# Reading the interface between a minibinder and an AbiEi antitoxin

The starting design is a 64-residue minibinder that lays two helices and an acidic N-terminal loop against a bacterial transcriptional regulator, the AbiEi antitoxin of a type IV toxin-antitoxin system.

Target sequence: MNTTNTGLVEIYKSSQTVFNIPGLALIWKATDPKLIKSRINYYVKTGKILSPRNGIYAKDNFDPMELATKIYTPSYVSLDTVLRKAGVIFQYSTQITVISYVSRHLVIGDLQIAYRKIKPDILLNLTEIQNVGNYYTASPERAFLDSLYLQGPIHFDNLNPLNWNTCRKLANIYKNKNLLKLVDAYARHHKT

Starting binder: DDDDDELNDEEDEIYIKFYQYFVYLKEQLKKKGGSEDSQQMLMQMKMKMQLKLRDQFDQLRKKQ

This is the structural model for those sequences.
């Protein structure tokens, strides 16, 4: 096994800040998971790489959004995390909210990550989901509809950032007549 | 439990080959001037397979 840190150089050349085993295989052009795990765990043992969770490896200054979406795949950042960034809700929180195939609540150091399960037909539909380089995230409109679909009618502090034509078109992917009625109700009460 | 979510070496090997194959397909589509719609469809296929493989591995583990 080569201990000269050649593999570490390839990690730091990558724009990614969080890696799983298949991701390490790609950057090292390797196929044997035993050898990949042996090398990455050596970097963890020597303090060069963090392991926030079994099978997940990170640079010291990793992106928490990238971490949240690498733990369970496929997944995307949505719900309160997106709505807060867009100015749709005002309540402060550092919790990262993610949509995936499981519902879970994880605490990793100071990070809190909430996963909400959504059915595959919606999860796999990339409409209004953006690849921001190292992870997928919903648009404000997609996060708004994901929230309504999963939680029903809830209070939002500011609807000005939302494009209602986009919301109405997007509502169709959920195949839920009540959801479209909710979108129309929010649009009617928004009078700017 | 975190251990229940972690893939074993054989499952990791399958995902490694799968990721390499999709990187290859993405590069071929890009070289041929593939449309944005074609590349989005490829990524949807990747995500669908990720979910399908995860379900299959979980089911096999439950039968043991």
């Amino acid at each position: 096994m080569n201990t000269t840190n050649t593999g570490l150089v390839e990690i730091y050349k990558s724009s990614q800040t969080v890696f799983n085993i298949p991701g390490l295989a790609l950057i090292w052009k390797a196929t044997d998971p035993k050898l990949i795990k042996s090398r990455i765990n050596y970097y963890v043992k020597t303090g060069k790489i963090l392991s926030p969770r079994n099978g997940i490896y990170a640079k010291d200054n990793f992106d928490p959004m990238e971490l949240a979406t690498k733990i369970y795949t496929p997944s995307y950042v949505s719900l309160d995390t997106v709505l807060r960034k867009a100015g749709v809700i005002f309540q402060y929180s550092t919790q990262i909210t993610v949509i995936s195939y499981v519902s879970r609540h994880l605490v990793i150091g100071d990070l809190q990550i909430a996963y909400r399960k959504i059915k595959p037909d919606i999860l796999l539909n990339l409409t209004e989901i953006q690849n921001v380089g190292n992870y997928y995230t919903a648009s404000p409109e997609r996060a708004f509809l994901d929230s309504l679909y999963l939680q029903g009618p809830i209070h939002f502090d500011n609807l000005n950032p939302l494009n209602w034509n986009t919301c109405r078109k997007l509502a169709n992917i959920y195949k839920n007549k009540n959801l479209l009625k909710l979108v129309d109700a929010y649009a009617r009460h928004h009078k700017t | 439990d975190d251990d229940d979510d972690e893939l074993n070496d054989e499952e990791d090997e399958i995902y490694i080959k799968f990721y390499q194959y999709f990187v290859y397909l993405k590069e071929q589509l890009k070289k041929k001037g593939g449309s944005e719609d074609s590349q989005q469809m490829l990524m949807q296929m990747k995500m669908k397979m990720q979910l399908k493989l995860r379900d299959q591995f979980d089911q096999l583990r439950k039968k043991q």

In the binder's loop, D5 forms salt bridges with target R53 and R104. Along helix 1, D9 and D12 pair with target K37, while Y15, I16, Y19 and V23 cover a patch that includes target P22, A25, L26 and P33. Helix 2 sets M47 and L51 against a second patch around target P74, Y101 and L126.

All structures and binding effects here come from computation, not measurement. Each design is compared with its parent, the best design up to that point, and substitutions always refer to the binder.

## 1. Q20M/Q44K

For Q20M/Q44K, predicted affinity shows no real departure from the parent. In helix 1, M20 gives up a hydrogen bond to the backbone of target A30 and packs against A25, L26, K29 and T31. In helix 2, K44 still touches target L124 but loses the backbone hydrogen bond there and the contact with L126. New packing may offset the lost bonds. The parent stays.

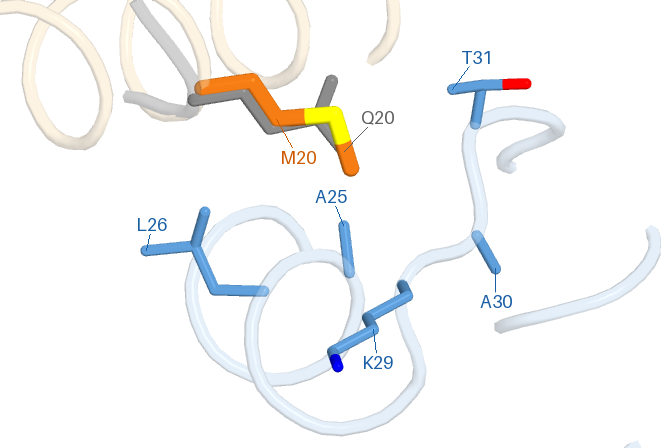
Q20M near target A25, L26, K29, A30 and T31, with the old side chain gray, the new one orange and the target's residues blue. These views use one predicted model apiece and draw its polar contacts as dashes; the text counts only contacts that most of the models share.

## 2. D2S/E13D/M47L

The D2S/E13D/M47L variant is predicted to be a weaker binder than the parent. Position 2 has no stable target contact either way, and D13 still touches target P33. The shorter, branched L47 keeps target P74 and L126 but no longer reaches Y136, and binder Q44 loses its hydrogen bond. Methionine's reach may matter here, although no design tests it alone.

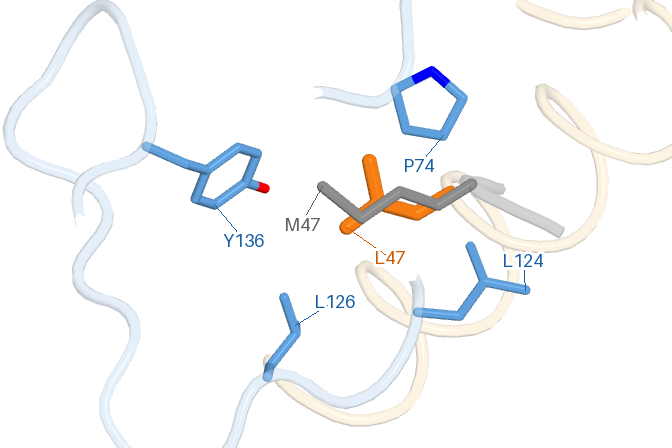
M47L among target P74, L124, L126 and Y136.

## 3. D5E/E13T/Q20M

The binder is changed by D5E/E13T/Q20M, with no net effect on predicted binding. E5 still rests on target Y72 but loses the hydrogen bond to it and both arginine salt bridges. T13 only grazes target P33, and M20 again trades a hydrogen bond for packing. Either that packing compensates, or the lost contacts contribute less than their appearance suggests.

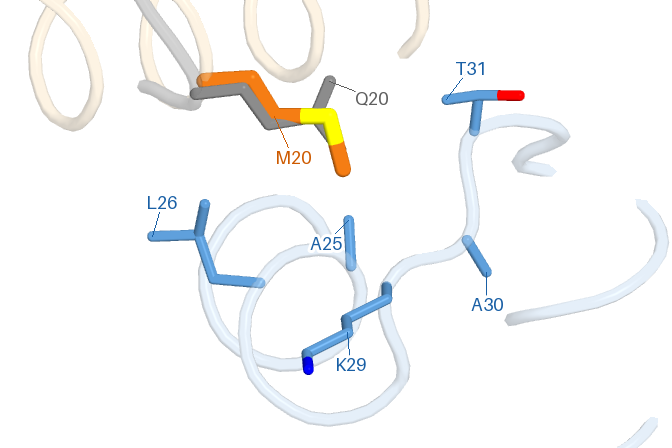
Q20M beside target A25, L26, K29, A30 and T31.

## 4. L7I/D9E/Y19W

Against the parent, L7I/D9E/Y19W loses on predicted binding. Residue 7 remains at the fringe of target K37, and W19 covers target P22 and L26 as tyrosine did. E9 keeps its charge yet loses the salt bridge with K37, a reminder that ion pairs depend on geometry too.

The loop also rearranges: binder D4 takes over target R104 from D5, which loses its bond to Y72, and E6 leaves target N54. New hydrogen bonds from binder R54 to target T73 do not rescue the design.

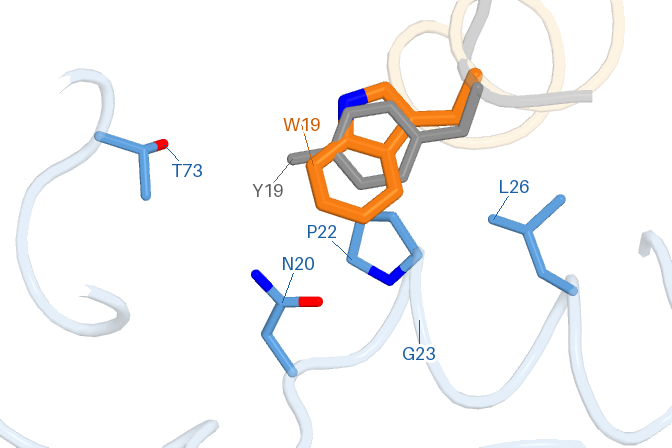
Y19W with target N20, P22, G23, L26 and T73.

## 5. I16M/R54E

In a phrase, the prediction for I16M/R54E is much worse. No reliable bound arrangement emerges, so we can reason only from the parent. There, I16 nestles among target P22, A25, T31 and P33, and binder R54 packs on and hydrogen-bonds to target Y101. Replacing a branched side chain with a flexible one could loosen the first site, while reversing a charge could upset the second.

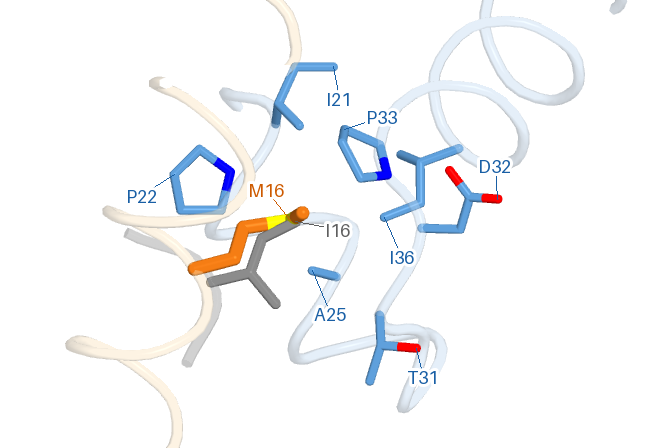
I16M surrounded by target I21, P22, A25, T31, P33 and I36.

## 6. D9E/Q44D/K48N

The predicted affinity conferred by D9E/Q44D/K48N trails that of the parent. E9 again touches target K34 without bridging to K37. The short D44 loses the hydrogen bond to target L124 and scarcely reaches L126, while N48 preserves contact with L124. Binder Q20 also loses its hydrogen bond. D9E now appears in two designs predicted to be weaker, which makes it a suspect without isolating it.

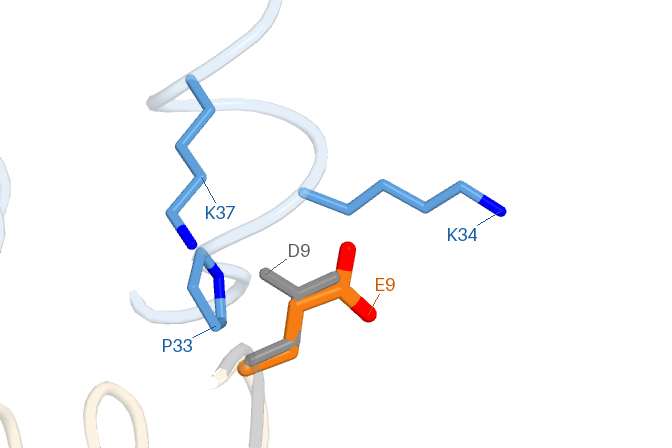
D9E next to target P33, K34 and K37.

## 7. E13Y/Q20W/M43L

With E13Y/Q20W/M43L, computed affinity stays about level with the parent. Y13 keeps the contact with target P33. W20 hydrogen-bonds to the backbone of target A30, as glutamine did, and adds packing on L26 and K29. In helix 2, L43 firms up marginal contacts with target L126 and Y136. These positions appear to accept hydrophobic side chains without rewarding them, and the parent is retained.

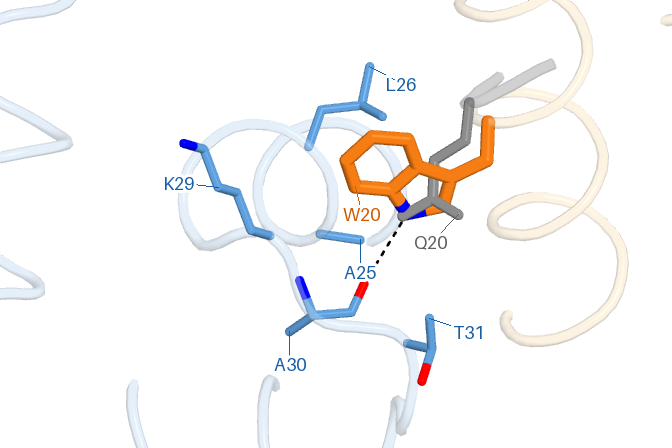
Q20W alongside target A25, L26, K29, A30 and T31.

## 8. Q20K/R54Y

The Q20K/R54Y variant is expected to be about as good a binder as the parent. K20 keeps the bond to target A30 and lies against L26 and T31. Binder Y54 still packs on target Y101 but moves its hydrogen bonding to T73, which binder Y15 now bonds to as well. Position 54 therefore seems not to require a positive charge.

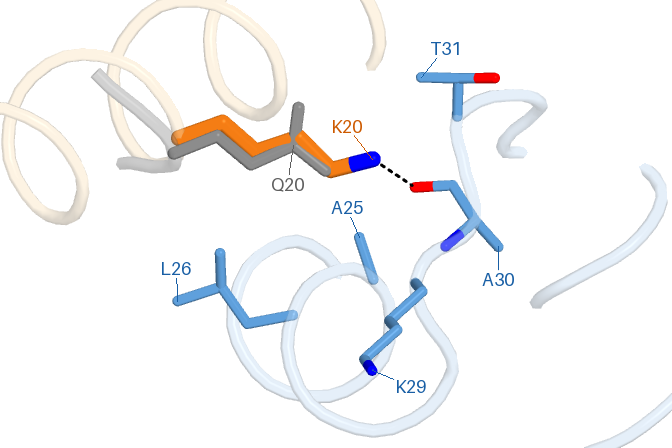
Q20K near target A25, L26, K29, A30 and T31.

## 9. E13K/Y19W

Introducing E13K/Y19W leaves predicted binding essentially unchanged. K13 touches target P33 despite the reversed charge, and W19 keeps target P22 and L26. Since tryptophan is tolerated here, the decline in design 4 more plausibly comes from its other substitutions, particularly D9E.

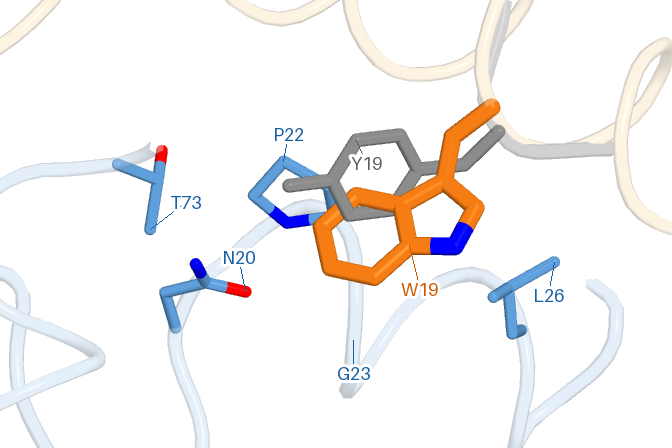
Y19W beside target N20, P22, G23, L26 and T73.

## 10. E6Q/I16M/L51N

Against the parent, E6Q/I16M/L51N is predicted to lose on binding, and by a wide margin. The complex cannot be modelled with confidence. In the parent, E6 touches target N54 and L51 lies against target P74, Y101 and P120, a largely nonpolar surface that should suit asparagine poorly. With I16M also present, both helices have a packing residue altered, and either could be responsible.

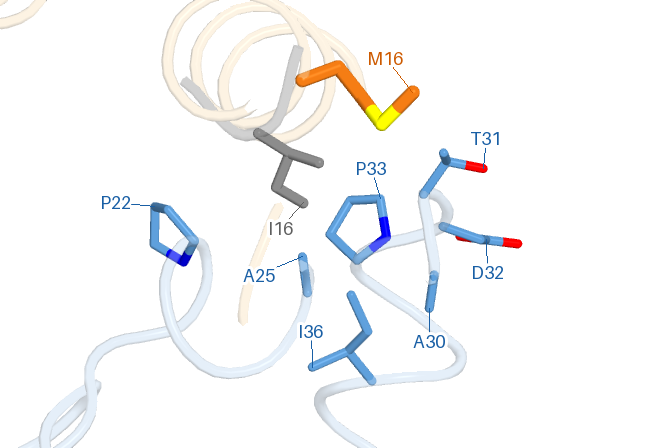
I16M, laid onto the parent's pose, among target P22, A25, T31, P33 and I36.

## 11. D5E/Q44N/L51F

Summed up in a word, the forecast for D5E/Q44N/L51F is worse. E5 keeps target R104 and the packing on Y72, loses R53, and shifts its hydrogen bond to Y101. N44 touches target L126 but makes no backbone hydrogen bond. F51 retains leucine's partners and adds target L123 and L124, so wider contact does not ensure a better design. The ring may fit awkwardly, or the shortened residue 44 may carry the cost.

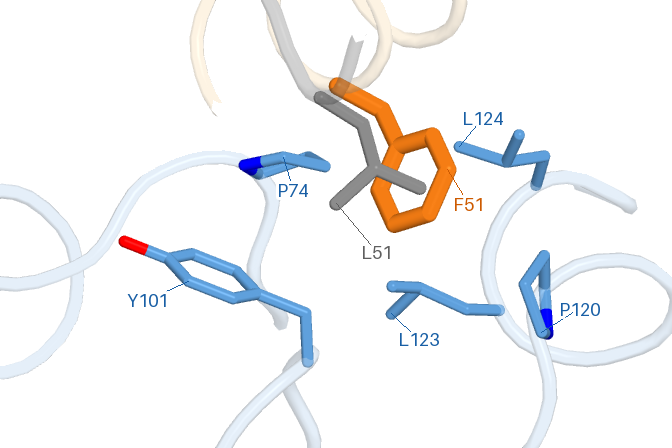
L51F against target P74, Y101, P120, L123 and L124.

## 12. D2W/I16H/V23I

The affinity expected from D2W/I16H/V23I falls far below that of the parent, and no trustworthy pose is obtained. In the parent, D2 has no lasting contact and V23 touches target L26. V23I is conservative, whereas I16H puts a polar ring into a mostly nonpolar hollow. All three designs that replace I16 fare very badly, which suggests a demanding site, though each carries other substitutions.

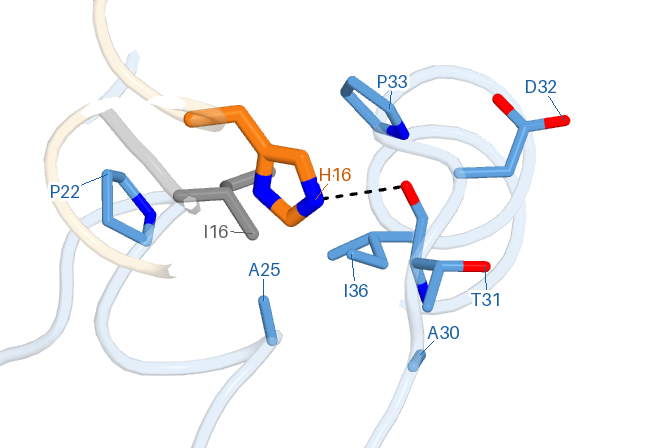
I16H with target P22, A25, A30, T31, P33 and I36.

## 13. E6L/Q44E

For E6L/Q44E, predicted affinity improves on the parent. L6 keeps the contact with target N54. E44 still packs on target L126, and its hydrogen bond moves from the backbone of L124 to that of L126. A carboxylate can accept a bond from a backbone NH, and glutamate may have the reach that aspartate and asparagine lacked.

The loop resettles too. Binder D2 bonds through its backbone to target R53, and D4 packs on and bonds to target Y72, while D5 loses its bonds to Y72 and R104. Neither substitution can be credited alone. Both are carried forward in the new parent.

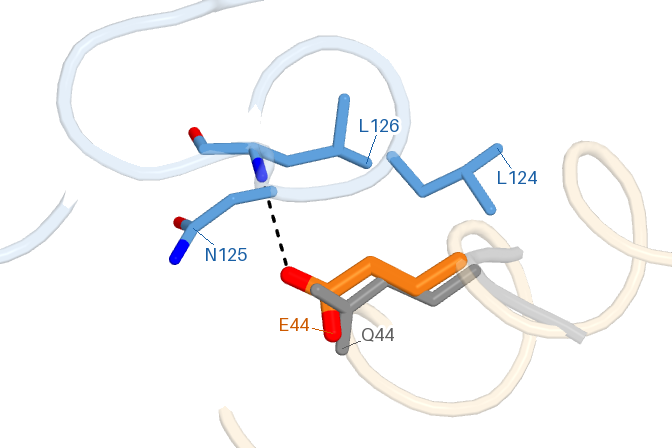
Q44E beside target L124, N125 and L126.

## 14. D4Q/L51F

The D4Q/L51F variant is predicted to be a weaker binder than the new parent. D4 engages target Y72 and forms a salt bridge with R104, whereas neutral Q4 holds no consistent contact. Binder D2 and D5 find replacement bonds to target R53 and Y72, apparently without making up the difference.

F51 again widens its footprint, to target L124, while binder Q40 loses target L126. The missing charge and the bulky ring are both plausible causes. The parent keeps D4 and L51.

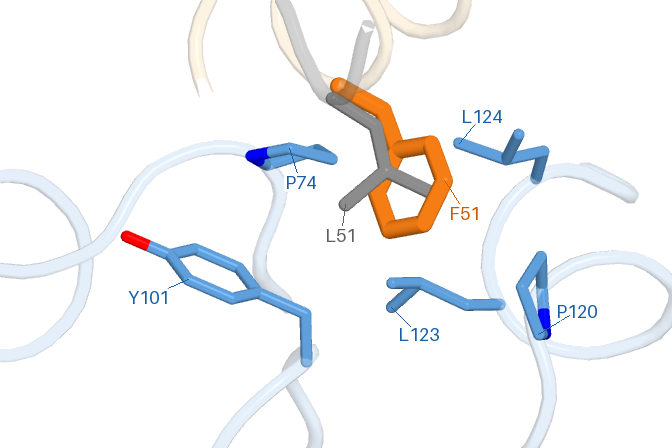
L51F among target P74, Y101, P120, L123 and L124.

## 15. D2E/D12N/Y15M

The binder is changed by D2E/D12N/Y15M, and predicted binding is enhanced. E2 keeps the backbone hydrogen bond to target R53, and M15 packs on target P22 as tyrosine did. N12 stays against target I21 and P33 but gives up the salt bridge with K37, which binder D9 still engages.

These contacts do not explain the gain. One possibility is that a neutral amide is cheaper to bury beside nonpolar residues than a carboxylate. All three substitutions are kept.

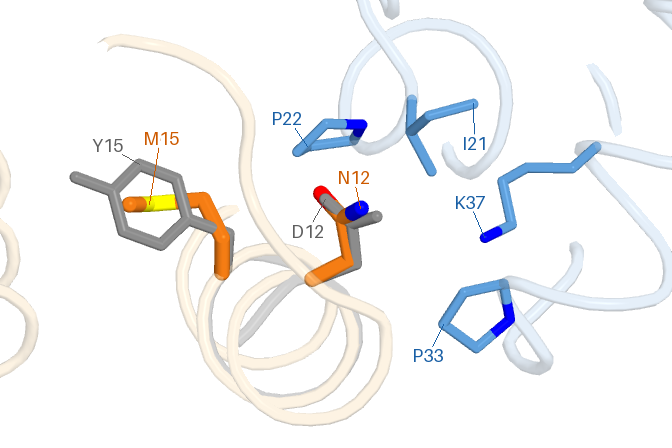
D12N and Y15M with target I21, P22, P33 and K37.

## What this target wants from a binder

The best design overall is design 15, which carries D2E/E6L/D12N/Y15M/Q44E. It is predicted to bind far better than the starting design, and its interface is modelled with confidence.

Final binder: DEDDDLLNDEENEIMIKFYQYFVYLKEQLKKKGGSEDSQQMLMEMKMKMQLKLRDQFDQLRKKQ

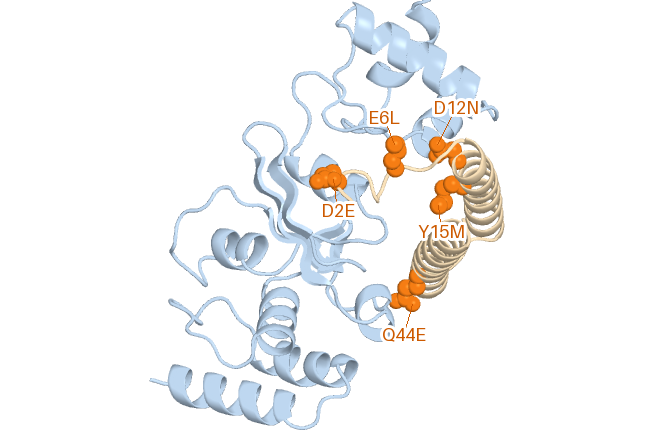
The whole final complex, with the target pale blue, the binder pale orange and the side chains that differ from the start as orange spheres.

The predictions favor two hydrophobic footholds. On helix 1, I16 sits among target P22, A25, T31 and P33, supported by M15, V23 and an aromatic residue at 19. On helix 2, M47 spans target P74, L126 and Y136, while L51 covers P74, Y101 and P120.

Around these, they favor well-placed acids: binder D4 for target R104 and Y72, D5 for R53, D9 for K37, and E44 for the backbone of L126. The best design also has leucine at 6 and neutral asparagine at 12. Binder positions 13 and 20 accept varied chemistry, and 54 accepts arginine or tyrosine.

The predictions argue most strongly against replacing I16 with methionine or histidine. L51N and R54E also appear only in designs predicted to be severely impaired, and D4Q, D9E, Q44D, Q44N, M47L and L51F only in ones predicted to be weaker. Every substitution is tested in combination, so these preferences remain inferences, but they suggest that fit matters more to this target than added contact.